Target, a nuclear transport factor 2 family protein from Halobacteria: MPEISIEENCGNSPRKQFLSDFCVAFCERNEEAILSMLTDDVRLAIIGEKTLEGRQSVVDSIDLFVEGVSEITVENIITHGDTAAVNGVINDDSGDTHAFCEIFTFEGHTKDANIKSIDSFVIEMV

Starting binder, a nanobody (VHH): QVQLVESGGGLVQAGGSLRLSCAASGSDLSLTQPGWYRQAPGKQRELVAAIKIAGIIKYADSVKGRFTLSRDNAKNTVYLQMNSLKPEDTAVYYCNVKGRGSYWGQGTQVTVSS

The two are predicted to dock like this:
Amino acid sequence: MPEISIEENCGNSPRKQFLSDFCVAFCERNEEAILSMLTDDVRLAIIGEKTLEGRQSVVDSIDLFVEGVSEITVENIITHGDTAAVNGVINDDSGDTHAFCEIFTFEGHTKDANIKSIDSFVIEMV
Amino acid sequence: QVQLVESGGGLVQAGGSLRLSCAASGSDLSLTQPGWYRQAPGKQRELVAAIKIAGIIKYADSVKGRFTLSRDNAKNTVYLQMNSLKPEDTAVYYCNVKGRGSYWGQGTQVTVSS
Repeated sequence: MPEISIEENCGNSPRKQFLSDFCVAFCERNEEAILSMLTDDVRLAIIGEKTLEGRQSVVDSIDLFVEGVSEITVENIITHGDTAAVNGVINDDSGDTHAFCEIFTFEGHTKDANIKSIDSFVIEMV
Repeated sequence: QVQLVESGGGLVQAGGSLRLSCAASGSDLSLTQPGWYRQAPGKQRELVAAIKIAGIIKYADSVKGRFTLSRDNAKNTVYLQMNSLKPEDTAVYYCNVKGRGSYWGQGTQVTVSS
């Protein structure tokens, strides 16, 4: 299970805290928590790889992101309206580093709105 | 219960080609990190090629440009196309799947003669 580090400014609003909690739930493989944060018709696009539809498909993809990962650092969470971005760095247990950026869309503007879509960008660092 | 069946190994002349296959049951390979590892006599098992985080494919430096990892999700099978084979590629090749656990095939022998 990866150790997750979240920069101090990533929790300074309810939506930022929601996304911080989502990242933690993913790292912990907390399927029940993840399911509760997604809309029924959520879409996860792993850019350059595949698109997954539905809450269960997102849960089934956890290992694509966290298997063999030793540390995840969330550097920034940026929110505006029903859209957000999360970026950071992934270190794996073989010493490789990847940069990531996730673009989230929510089903509405309320602080209780669930995630409707995720575009996930992951790039191997040289 | 995850089961992995490798095939495609054998004896081949240097410069030749082989295609290894690993068919999986009990695990959806499209949602895991499948790959190939090899072990030559007296050496440690080493990564050859694997699908890693977010589907990014990693190759060992010694095989880059010669080996190609691919998969067929409909057949739940991962392949290793091995071109321009060298005697140094002689080893037992193992399919591995990483997810909620780590699962290994029984291995397939590849022997490259000069």

The site spans a helical stretch of the target (D60, D63, L64, F65), the loop after it (E67, V69), and nearby strands and loops. These supply nonpolar side chains such as I46, I90 and V122, and charged ones such as E49, K50, D93 and D96. Residues are numbered sequentially along each chain, not by an antibody scheme.

All structures and binding effects described here come from computation, not from experiment. Each step mutates the reference, the best design so far, and is compared with it.

What does G99P do in the binder's CDR3?

Result: Computed binding goes down. G99 only grazes the target's R29, D63 and E67, and proline keeps just a light touch on D63. Its ring may restrict a backbone that needs glycine's freedom. The starting design remains the reference.

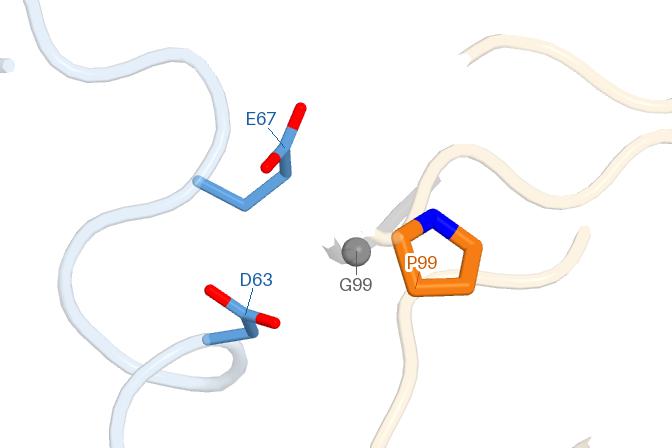
G99P beside target D63 and E67, with the old side chain gray, the new one orange and target residues blue. These views use one predicted model apiece and draw its polar contacts as dashes; the discussion ignores those that don't recur across predictions.

How does G55L fare in CDR2?

Result: The mutation is predicted to be tolerated, with no clear gain, and is not kept. Glycine hardly reaches the target's E49, whereas leucine lies against I46, E49, K50 and L64. Binder K58 gains a salt bridge to target E124, but binder S30 loses its backbone hydrogen bond to target K50, so gains and losses may cancel.

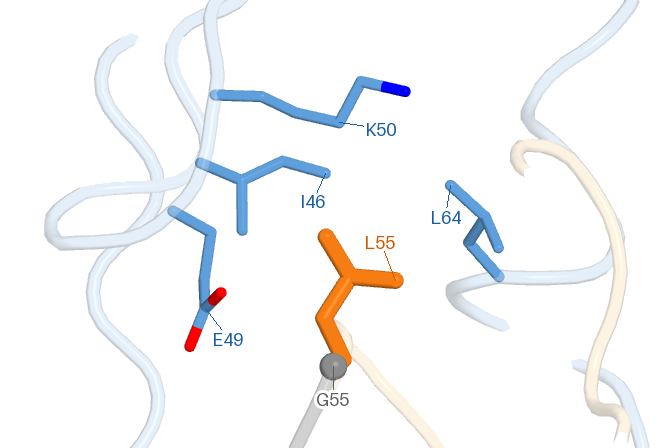
G55L with target I46, E49, K50 and L64.

What happens with A54V/G99L, in CDR2 and CDR3?

Result: The pair is predicted to destabilize the complex and is dropped. Valine keeps alanine's backbone hydrogen bond to target L64 and its contact with V122, adding I46 and F65. Leucine rests against target D63. These added contacts do not explain the decline, and neither mutation can be singled out.

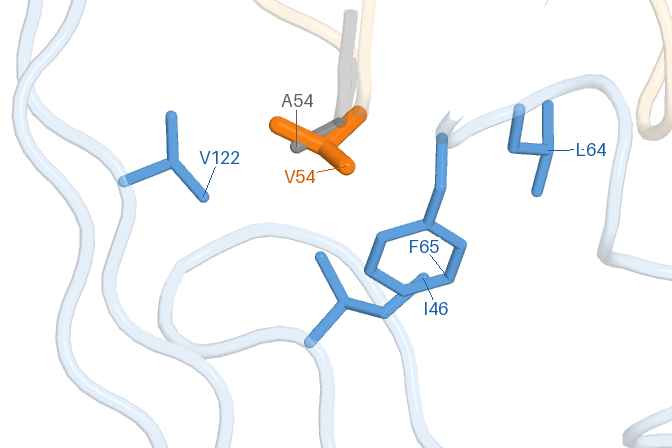
A54V with target I46, L64, F65 and V122.

What is the effect of K58N in CDR2?

Result: Computed binding falls sharply, and the mutation is discarded. K58 forms a salt bridge with the target's D96, which the shorter, neutral asparagine cannot reproduce. The variant has no reliable modelled placement, so its contacts are unknown, but the charge pair probably helps locate the binder.

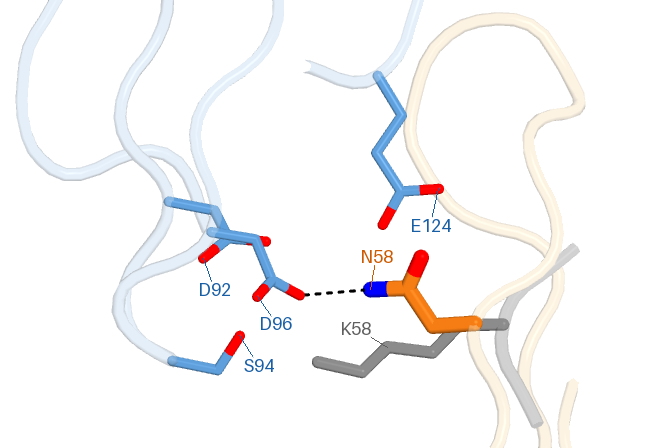
K58N near target D92, S94, D96 and E124.

How does the complex respond to I53F in CDR2?

Result: This substitution is predicted to be damaging, so isoleucine stays. I53 sits against the target's F65, I90 and H98. Phenylalanine keeps all three and also reaches V69, D92 and V122. Touching more residues need not mean fitting better, and the rigid ring may suit this space less well.

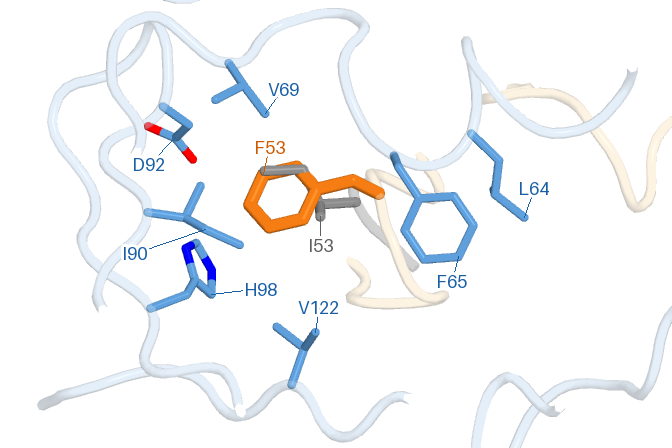
I53F among target L64, F65, V69, I90, D92, H98 and V122.

What follows from I56Y/K58L, both in CDR2?

Result: Together they are predicted to destabilize the complex severely and are not retained. In the reference, I56 contacts target V122 and K58 pairs with target D96. The variant cannot be positioned with confidence. Losing the lysine's charge could be enough, as K58N suggests, which leaves the tyrosine's own effect unknown.

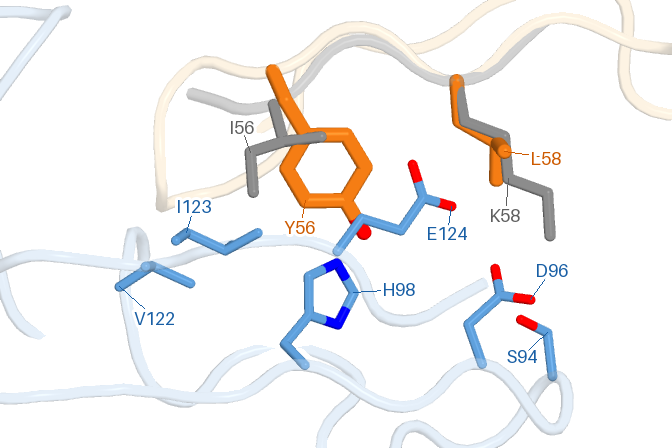
I56Y/K58L laid onto the earlier design's pose, with target S94, D96, H98, V122, I123 and E124.

What about L31R/R100Y, in CDR1 and CDR3?

Result: Computed binding drops steeply, and the reference is unchanged. L31 lies against target D60, while R100 makes a salt bridge to target E31 and a backbone hydrogen bond to D63. The mutations add a charge at one position and remove one at the other. With no trustworthy model of the new complex, the cost cannot be assigned to either.

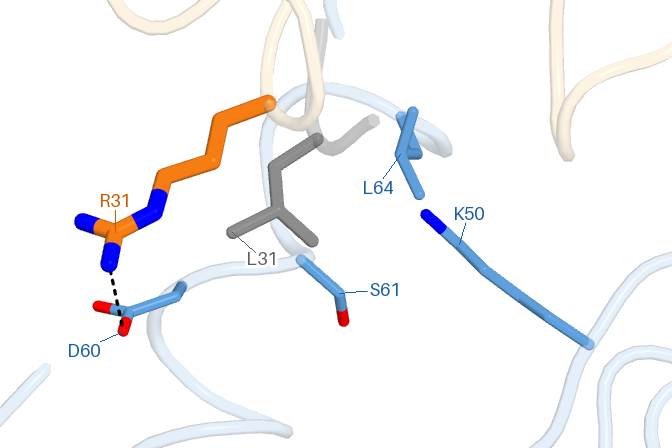
L31R near target K50, D60, S61 and L64.

How does K98I play out in CDR3?

Result: It is predicted to destabilize the complex, so lysine stays. Both side chains rest against the target's E67. A positive charge may be useful beside this acid even without a salt bridge, though the contacts alone do not settle the matter.

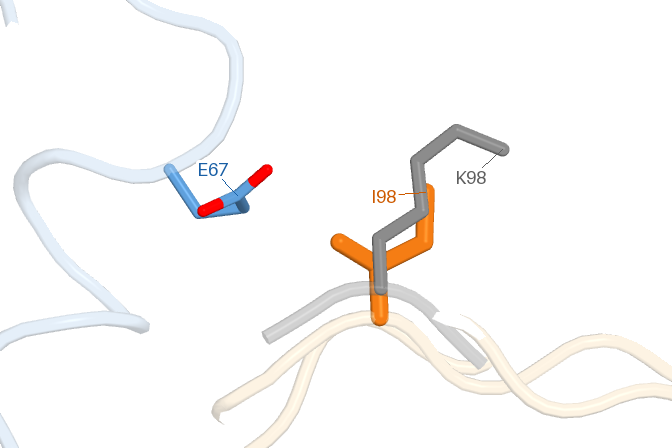
K98I beside target E67.

What does S30H change in CDR1?

Result: Computed binding is about level, and the mutation is left behind. Histidine preserves the backbone hydrogen bond that S30 makes to target K50 and adds another through its side chain. The extra bond may be worth little where water competes for the same groups.

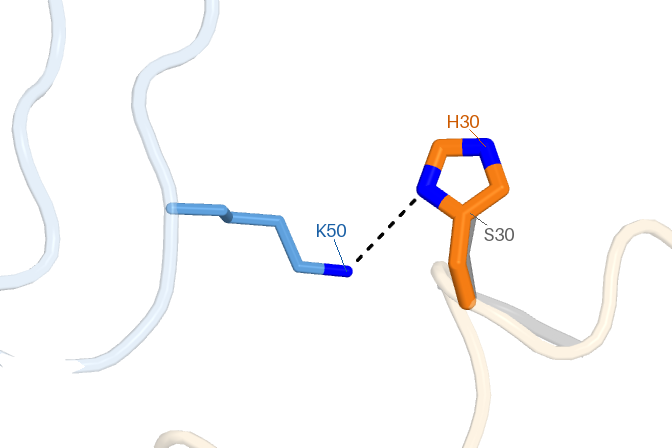
S30H beside target K50.

What comes of K52R/G55Y in CDR2?

Result: The pair is predicted to stabilize the complex and becomes the reference. Tyrosine covers the target's I46, E49, K50 and L64, where glycine offered almost nothing. Arginine, like lysine, only brushes target L64 in this model. Binder A54 gains contact with target F65, although binder S30 loses its backbone bond to target K50.

Leucine at 55 reached the same four residues without a computed gain. The difference could lie in the aromatic ring, the arginine or both.

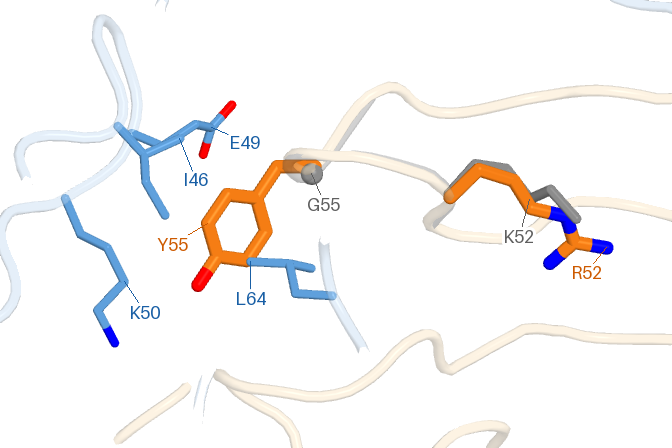
G55Y and K52R with target I46, E49, K50 and L64.

How does Q33Y in CDR1 compare with this reference?

Result: It is predicted to be highly damaging and is rejected. Q33 hydrogen-bonds to the target backbone at D63, L64 and E67. Tyrosine keeps only the L64 bond, while lying against L64 and E67. Binder A54 also loses its backbone bond to target L64, suggesting that the large ring disturbs the neighboring fit.

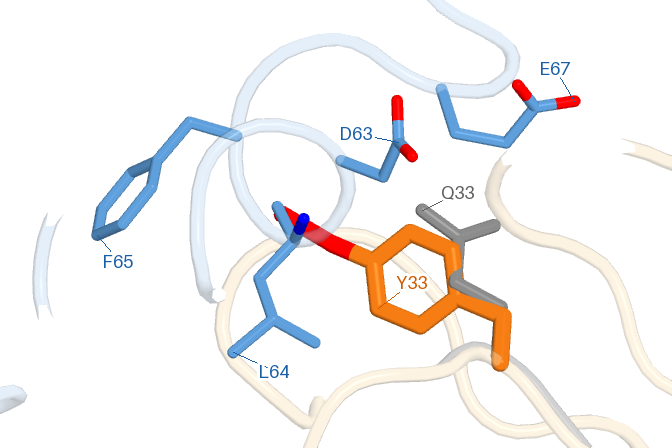
Q33Y with target D63, L64, F65 and E67.

What happens with Y55N/R100K, in CDR2 and CDR3?

Result: Computed binding goes down, and neither mutation is carried forward. Lysine preserves arginine's salt bridge to target E31 and backbone bond to D63. Asparagine makes hydrogen bonds with target G48 and E49 but gives up tyrosine's contacts with I46, K50 and L64. That lost coverage is the likelier cause, though this step does not isolate it.

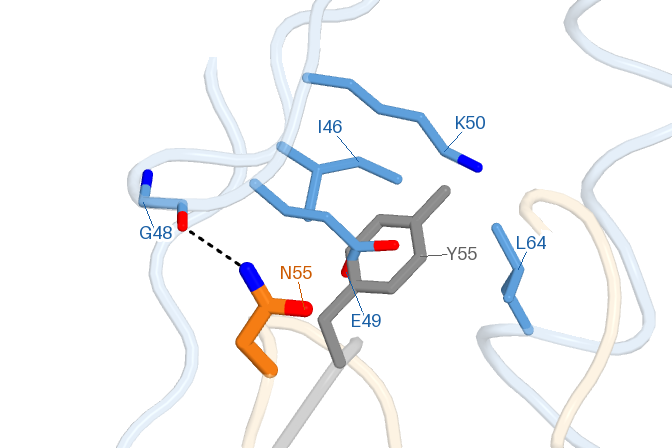
Y55N with target I46, G48, E49, K50 and L64.

What does Q33L do in CDR1?

Result: Leucine is predicted to be tolerated but brings no clear benefit, so Q33 remains. It gives up all of glutamine's hydrogen bonds to the target backbone and lies against L64 and E67. Nonpolar contact apparently compensates, so the lost bonds alone are unlikely to explain the tyrosine result.

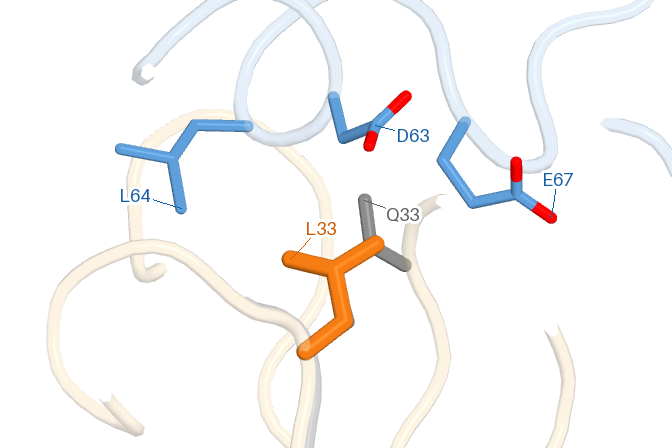
Q33L with target D63, L64 and E67.

What is the effect of S30D in CDR1?

Result: The mutation is predicted to be advantageous and joins the reference. Serine's hydrogen bond to target K50 becomes a salt bridge, while the binder's framework R71 loses its bridge to target E49. A negative charge plausibly complements the lysine better than serine or histidine does.

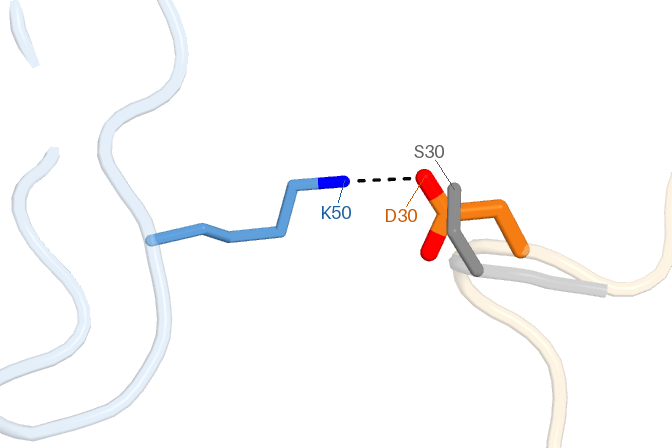
S30D beside target K50.

How does Q33H fare in CDR1?

Result: Computed binding goes up, and histidine enters the reference. Of glutamine's bonds to the target backbone, it keeps the one to L64. It also lies against target L64 and E67 and hydrogen-bonds to E67. Its compact ring seems to combine surface contact, as leucine offers, with polar bonding, while avoiding tyrosine's bulk.

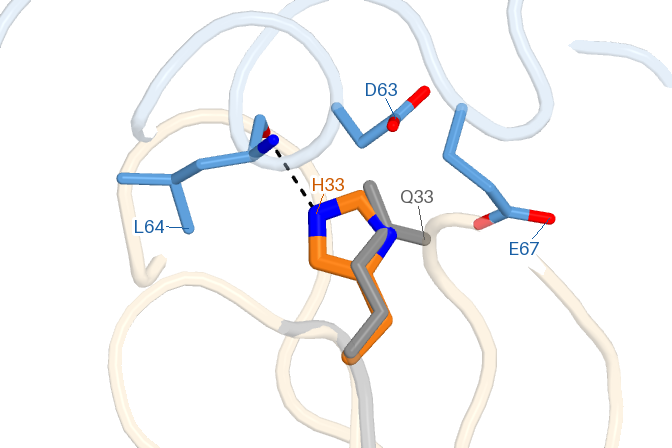
Q33H with target D63, L64 and E67.

What follows from R52I in CDR2?

Result: The complex is predicted to be strongly destabilized, so arginine stays. In the current reference, R52 forms salt bridges with the target's E67 and D93, contacts absent when it was introduced. Isoleucine loses both and only skims target D92 and H98. Binder I53 also loses contact with target F65. This acidic patch appears to need a long, positive side chain.

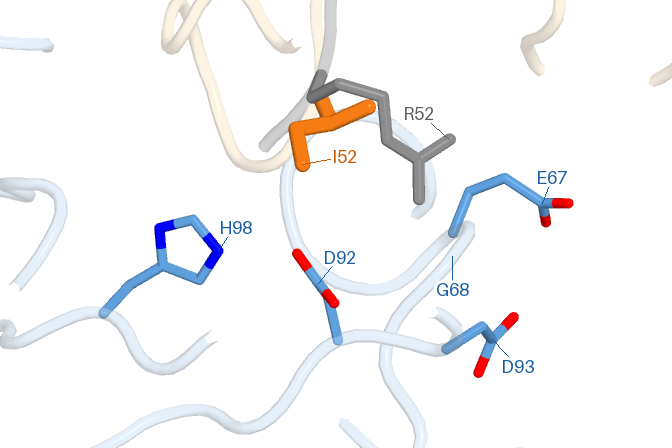
R52I with target E67, G68, D92, D93 and H98.

What does Y55S do in CDR2?

Result: Computed binding goes down by a wide margin, and tyrosine is retained. Serine replaces the ring's contacts with target I46, E49, K50 and L64 with a backbone hydrogen bond to E49. Binder L31 also loses contact with target L52, D60 and S61. With R52 present in both designs, this isolates the value of tyrosine, which may also help hold CDR1 in place.

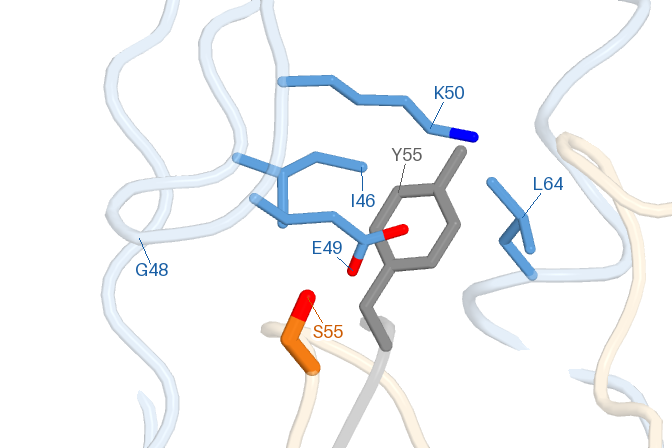
Y55S with target I46, G48, E49, K50 and L64.

The best design overall carries S30D/Q33H/K52R/G55Y. Its computed binding is far better than that of the start, and its interface is modelled with confidence.

Final binder: QVQLVESGGGLVQAGGSLRLSCAASGSDLDLTHPGWYRQAPGKQRELVAAIRIAYIIKYADSVKGRFTLSRDNAKNTVYLQMNSLKPEDTAVYYCNVKGRGSYWGQGTQVTVSS

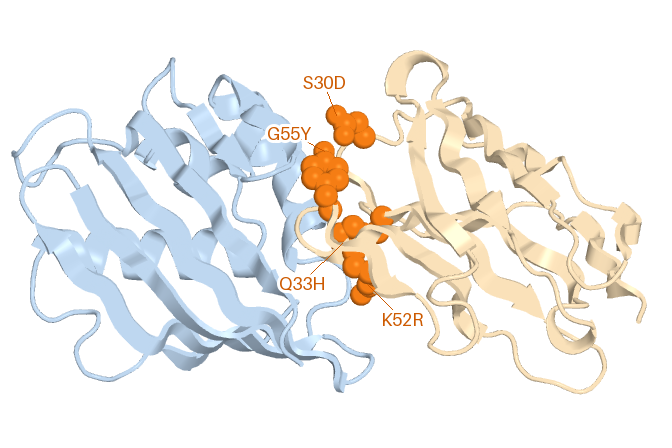
The whole final complex, with the target pale blue, the binder pale orange and side chains that differ from the start as orange spheres.

For this target, the predictions favor a closely fitted nonpolar center flanked by complementary charges. CDR2 supplies most of the center: I53 against the target's F65, I90 and H98, A54 bonded to the backbone of L64, I56 against V122 and I123, and Y55 spread over I46, E49, K50 and L64. In CDR1, L31 meets target L52, D60 and S61, and position 33 does best with a compact histidine that both contacts and hydrogen-bonds to target L64 and E67.

Around this center, the predictions favor positive binder residues facing the target's acids: R52 toward E67 and D93, K58 toward D96, and K98 beside E67. An aspartate at binder position 30 suits target K50.

They weigh against removing those positive charges, shrinking Y55 to a small polar residue, putting tyrosine at 33 or phenylalanine at 53, and replacing G99 with proline. Extra contacts alone are a poor guide, since several variants touch more of the target with no rise in computed binding.